# Reshaping a minibinder against arsenate reductase ArsC

The target, ArsC from Bryobacterales: MKVLFVCIGNACRSQMAEAFVRSYGSDVLEVESAGLSPASMIPEVTRKVMLEKGIKMDDQFPKDVMELKLHDVDLVVNLSGVALRGLPITRSRDWKVKDPVGQKESFHRQIRDELEKLVMALILEMRNHRESWPTGTASAPRS

The starting binder, 79 residues long: MPELAEEYASPEDREALRELREALERASPRDREFVERYLAFRLRVAREQAGPGNEEEAMRRFFANVNLRAILELIRAAQ

The site is mostly helical. Target Tyr24, Met120, Ile123 and Leu124 offer nonpolar surface, accompanied by polar Asp27, Lys53, Lys117, Arg127 and Asn128. The binder meets it chiefly through helix 2, with help from helices 3 and 4. Nothing here has been made or assayed; all structures and outcomes are computed.

## Tyr38Asn

Q: What happens when Tyr38Asn puts a small amide in helix 2?

A: A large predicted loss follows. Binder Tyr38 lies against target Tyr24 and Met120 and hydrogen-bonds to target Glu116, whereas this candidate cannot be placed reliably. Asparagine is probably too small and polar for that surface.

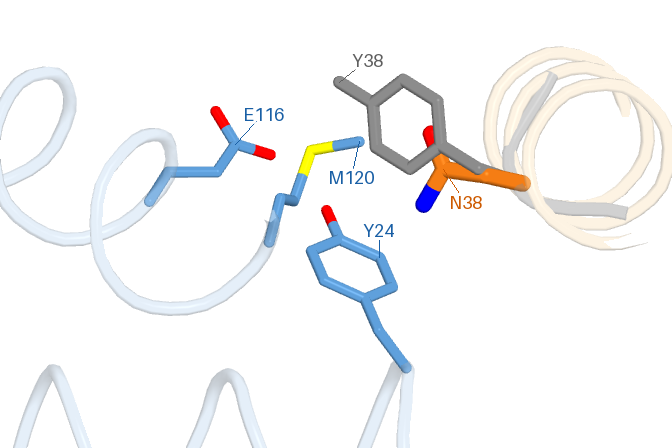
Tyr38Asn overlaid on the earlier pose, with the old side chain gray, the new orange, and target Tyr24, Glu116 and Met120 blue. The close-ups each come from a single predicted structure, whose polar contacts are dashed; the text goes by what most predictions agree on, which may be fewer bonds.

## Phe34Val/Asn65Glu/Leu74Tyr

Q: How does Phe34Val/Asn65Glu/Leu74Tyr, spanning three helices, fare?

A: It is far inferior by the score, with no dependable pose. Originally, Phe34 nestles among target Met120, Ile123, Leu124 and Arg127, Asn65's backbone hydrogen-bonds to target Lys53, and Leu74 covers target Met120 and Ala121. No single mutation can be blamed.

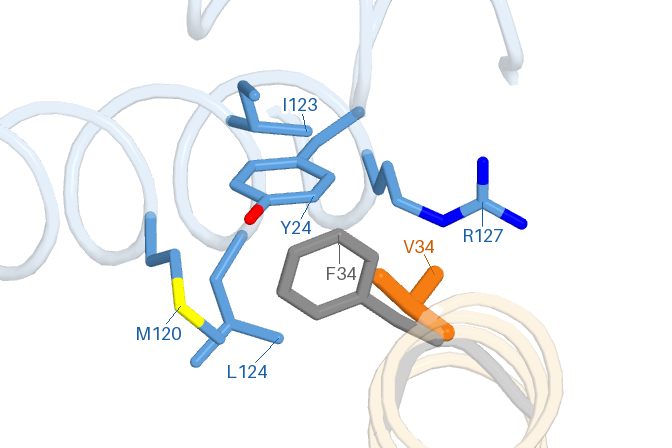
Phe34Val overlaid on the earlier pose, near target Met120, Ile123 and Leu124.

## Val45Gln

Q: Does helix 2 welcome the longer, polar side chain of Val45Gln?

A: No, it greatly underperforms in silico. Glutamine touches target Gly54 as valine does, but binder Arg42 loses its hydrogen bond to target Tyr24, so the cost may be indirect.

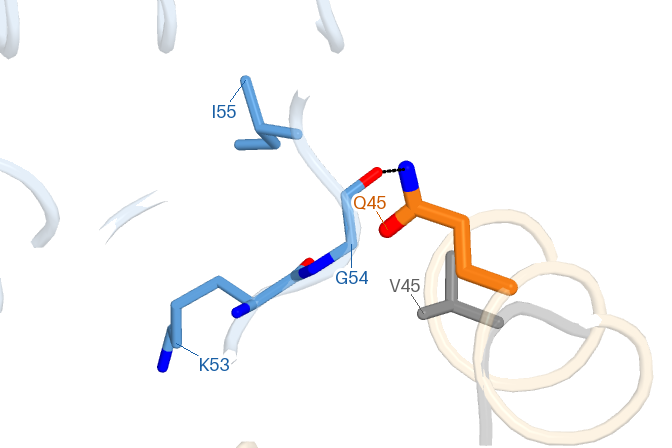
Val45Gln beside target Lys53, Gly54 and Ile55.

## Tyr38Phe/Phe41Thr/Gln49Phe

Q: What comes of redistributing helix 2's aromatic rings through Tyr38Phe/Phe41Thr/Gln49Phe?

A: The predicted loss is large and the placement uncertain. Gone together are the hydroxyl available to target Glu116, Phe41's ring against target Tyr24, and the amide bonding to target Leu51's backbone.

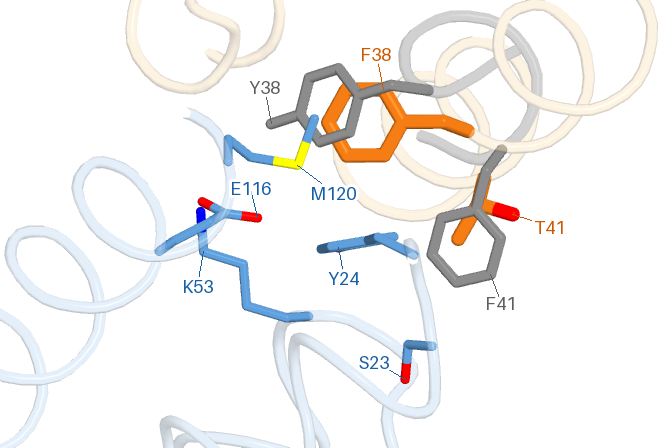
Tyr38Phe/Phe41Thr with target Tyr24, Glu116 and Met120.

## Glu33His/Phe34Tyr/Tyr38Val

Q: And Glu33His/Phe34Tyr/Tyr38Val, on the same helix?

A: By the score, it is much inferior. His33 gives up the salt bridge to target Arg127, and Val38 reaches target Tyr24 but neither Met120 nor Glu116. Tyr34 retains the ring's packing and adds a hydrogen bond to target Met120's backbone, apparently without compensating.

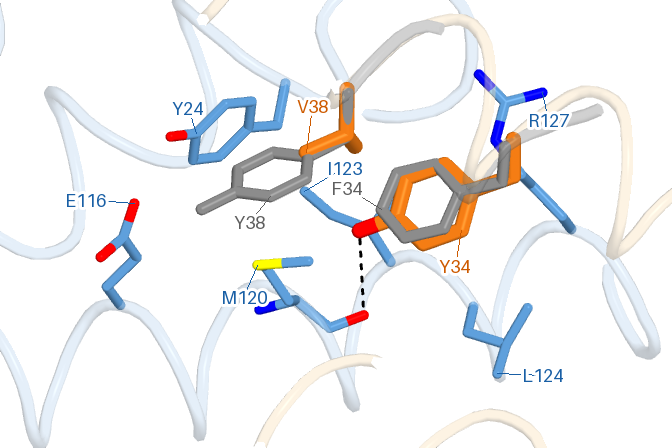
Phe34Tyr/Tyr38Val with target Tyr24, Met120 and Arg127.

## Tyr38Ile

Q: Can a branched hydrocarbon replace the ring, as in Tyr38Ile?

A: Yes, this candidate outperforms the start in silico and becomes the running best. Isoleucine forfeits the bond to target Glu116 yet still spans target Tyr24 and Met120, suggesting that nonpolar coverage matters more. Binder Arg42 also no longer holds its charge close to target Lys53, which may help.

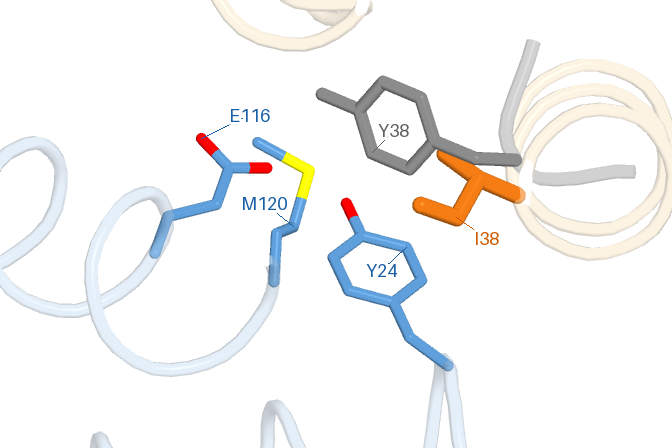
Tyr38Ile with target Tyr24, Glu116 and Met120.

## Phe34Leu/Arg42Ala/Asn67Lys

Q: With Ile38 carried forward, what does Phe34Leu/Arg42Ala/Asn67Lys do?

A: It brings a large predicted loss, and no convincing complex emerges. Phe34's ring disappears, and alanine cannot reproduce Arg42's hydrogen bonds to target Tyr24 and the Lys53 backbone. Loop residue Asn67 only grazes target Lys117, which might repel an incoming lysine.

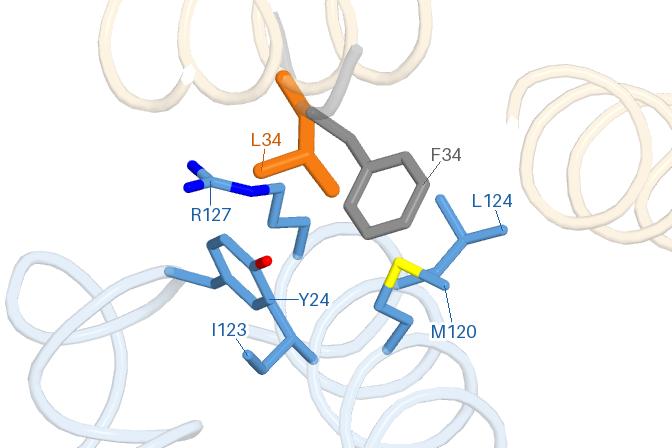
Phe34Leu overlaid on the earlier pose, near target Met120, Ile123 and Leu124.

## Asp31Leu/Arg37Lys/Arg42Met

Q: What if Asp31Leu/Arg37Lys/Arg42Met makes helix 2 greasier?

A: The candidate underperforms heavily in silico, its position unresolved. Leucine and methionine cannot supply the side-chain hydrogen bonds of Asp31 to target Asn128 and Arg42 to target Tyr24. Lysine keeps the charge that Arg37 pairs with target Asp27, though perhaps not the geometry.

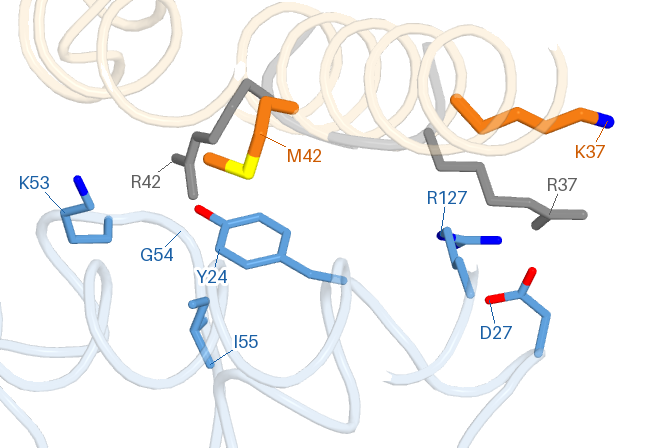
Arg37Lys/Arg42Met overlaid on the earlier pose, near target Tyr24, Asp27 and Lys53.

## Arg42Gln

Q: Does removing a charge with Arg42Gln matter?

A: The score is essentially unchanged, and the running best keeps arginine. Glutamine preserves the hydrogen bonds to target Tyr24 and the Lys53 backbone, which plausibly explains the tie.

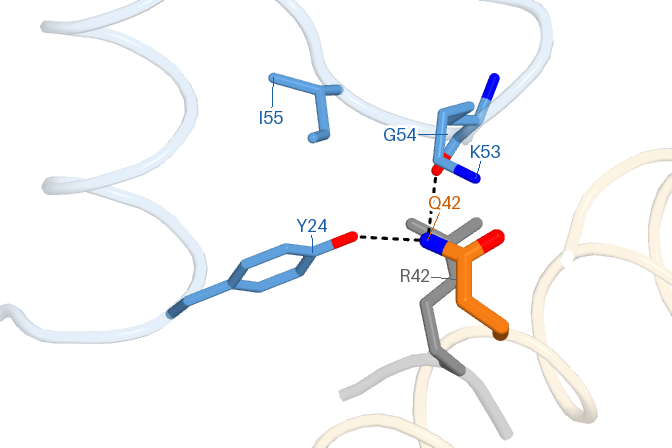
Arg42Gln with target Tyr24, Lys53 and Gly54.

## Ser28Arg/Arg42Gln/Asn67Asp

Q: What about adding two loop mutations, giving Ser28Arg/Arg42Gln/Asn67Asp?

A: This is a predicted gain, and all three join Ile38 in the running best. Where Ser28 merely brushes target Asn128, the longer Arg28 hydrogen-bonds to it. Gln42 keeps arginine's hydrogen bonds, while Asp67 finds no lasting partner. The new bond is an appealing explanation, but neither loop mutation is tried alone.

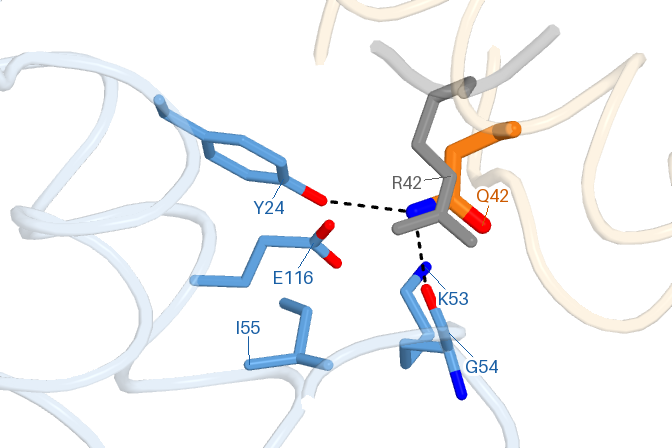
Arg42Gln with target Tyr24, Lys53 and Glu116.

## Arg28Lys/Phe34Tyr/Phe41Tyr

Q: How do the conservative swaps Arg28Lys/Phe34Tyr/Phe41Tyr compare?

A: They are far inferior by the score and yield no trustworthy pose. Lysine may miss target Asn128. Both phenylalanines touch target Tyr24, with Phe41 also meeting target Ile55, and added hydroxyls could be awkward to bury there.

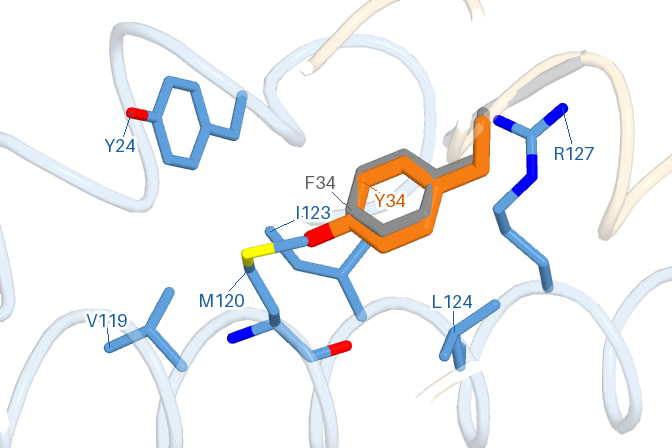
Phe34Tyr overlaid on the earlier pose, near target Tyr24, Met120 and Ile123.

## Phe34Leu

Q: Is an aliphatic side chain enough when Phe34Leu comes alone?

A: It underperforms the running best in silico. Leucine still meets target Ile123, Leu124 and Arg127 but loses Tyr24 and Met120. The broader ring seems to bridge the two sides of this patch.

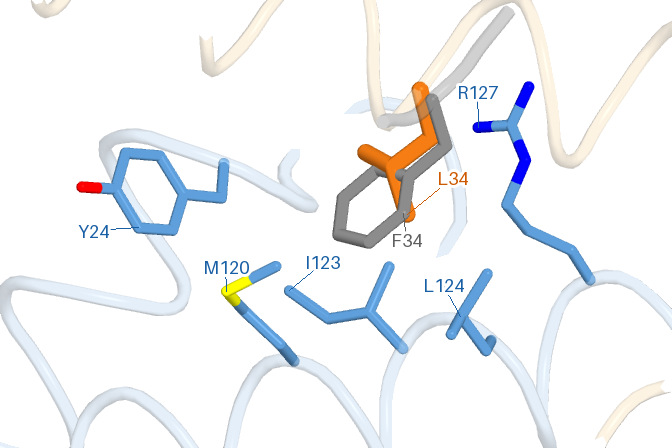
Phe34Leu with target Tyr24, Met120, Ile123, Leu124 and Arg127.

## Gln42Arg

Q: What happens if Gln42Arg now restores the original residue?

A: The result is a large predicted loss. The position's hydrogen bonds persist, but arginine's charge sits close to target Lys53, and binder Ile38 loses touch with target Met120. That close approach of charges is absent from the earlier tie, so arginine's cost may depend on its surroundings.

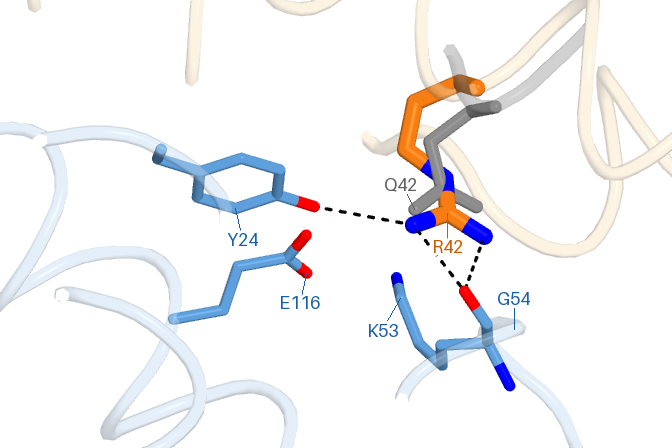
Gln42Arg with target Tyr24, Lys53 and Glu116.

## Phe34Thr/Arg37Leu/Phe41Arg

Q: Where does reversing polarity with Phe34Thr/Arg37Leu/Phe41Arg lead?

A: To a candidate much inferior by the score, without a credible bound arrangement. It removes both phenylalanine rings from target Tyr24, along with Arg37's salt bridge to target Asp27. Their separate costs are unknown.

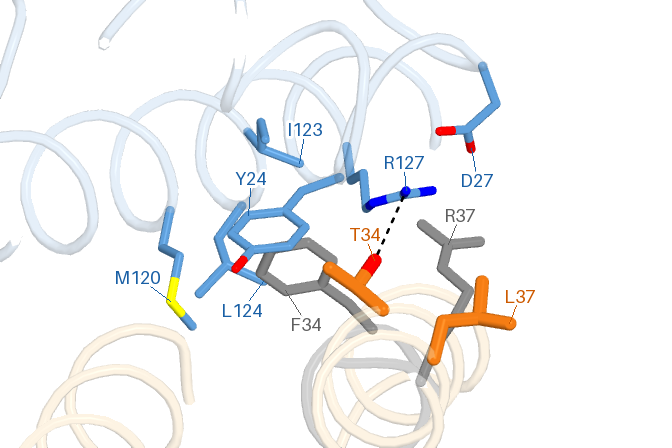
Phe34Thr/Arg37Leu with target Tyr24, Asp27 and Met120.

## Gln42His

Q: Can another hydrogen-bonding side chain serve, through Gln42His?

A: Histidine underperforms by a wide margin in silico. It bonds to target Tyr24 but misses the Lys53 backbone, and binder Glu73 loses its salt bridge to target Lys117. A rigid ring may be unable to satisfy both of glutamine's partners.

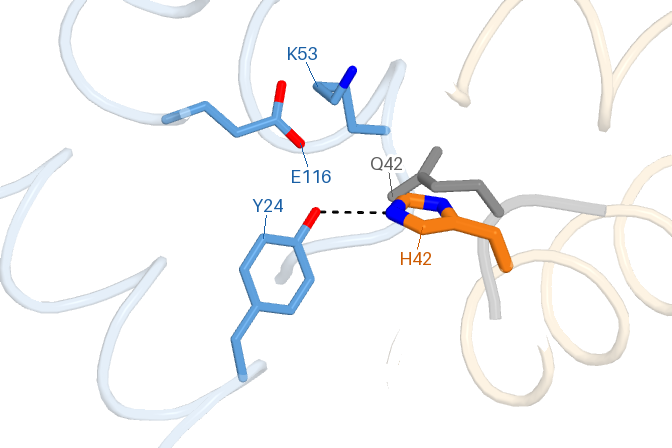
Gln42His with target Tyr24, Lys53 and Glu116.

## Ile38Tyr

Q: What does the reversion Ile38Tyr do in this setting?

A: It comes out about level by the score, so Ile38 stays. Tyrosine covers target Tyr24 and Met120 and adds hydrogen bonds to target Lys53 and Glu116. Binder Glu73 and Leu74, however, let go of target Lys117, possibly cancelling the benefit.

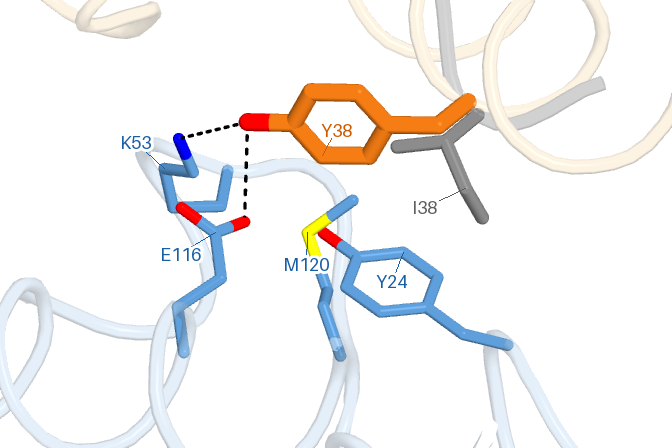
Ile38Tyr with target Tyr24, Lys53, Glu116 and Met120.

## What this target wants

The overall best carries Ser28Arg/Tyr38Ile/Arg42Gln/Asn67Asp. It is far superior to the start by the score, with a confidently predicted interface.

Its sequence: MPELAEEYASPEDREALRELREALERARPRDREFVERILAFQLRVAREQAGPGNEEEAMRRFFANVDLRAILELIRAAQ

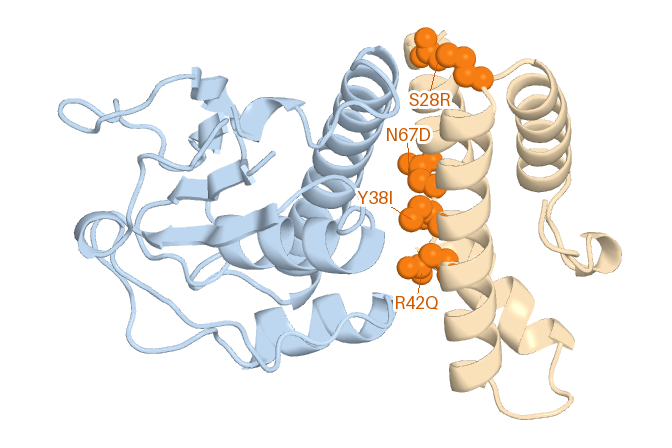
The final complex, target pale blue and binder pale orange, with side chains that differ from the start as orange spheres.

The predictions favor a nonpolar face on binder helix 2: phenylalanine at 34, and a side chain at 38 that covers both target Tyr24 and Met120. Isoleucine does this, and tyrosine matches it in the final setting. Binder Phe41 and Leu74 extend the packing, though neither is varied alone.

Around that core, they favor a neutral, flexible Gln42 bonding to both target Tyr24 and the Lys53 backbone, and a compact Val45. The best model also pairs Arg28 with target Asn128, Arg37 with target Asp27, and Glu73 with target Lys117. The predictions argue against shrinking binder residue 34, a small polar residue at 38, glutamine at 45, and either histidine or a positive charge crowding target Lys53 at binder position 42.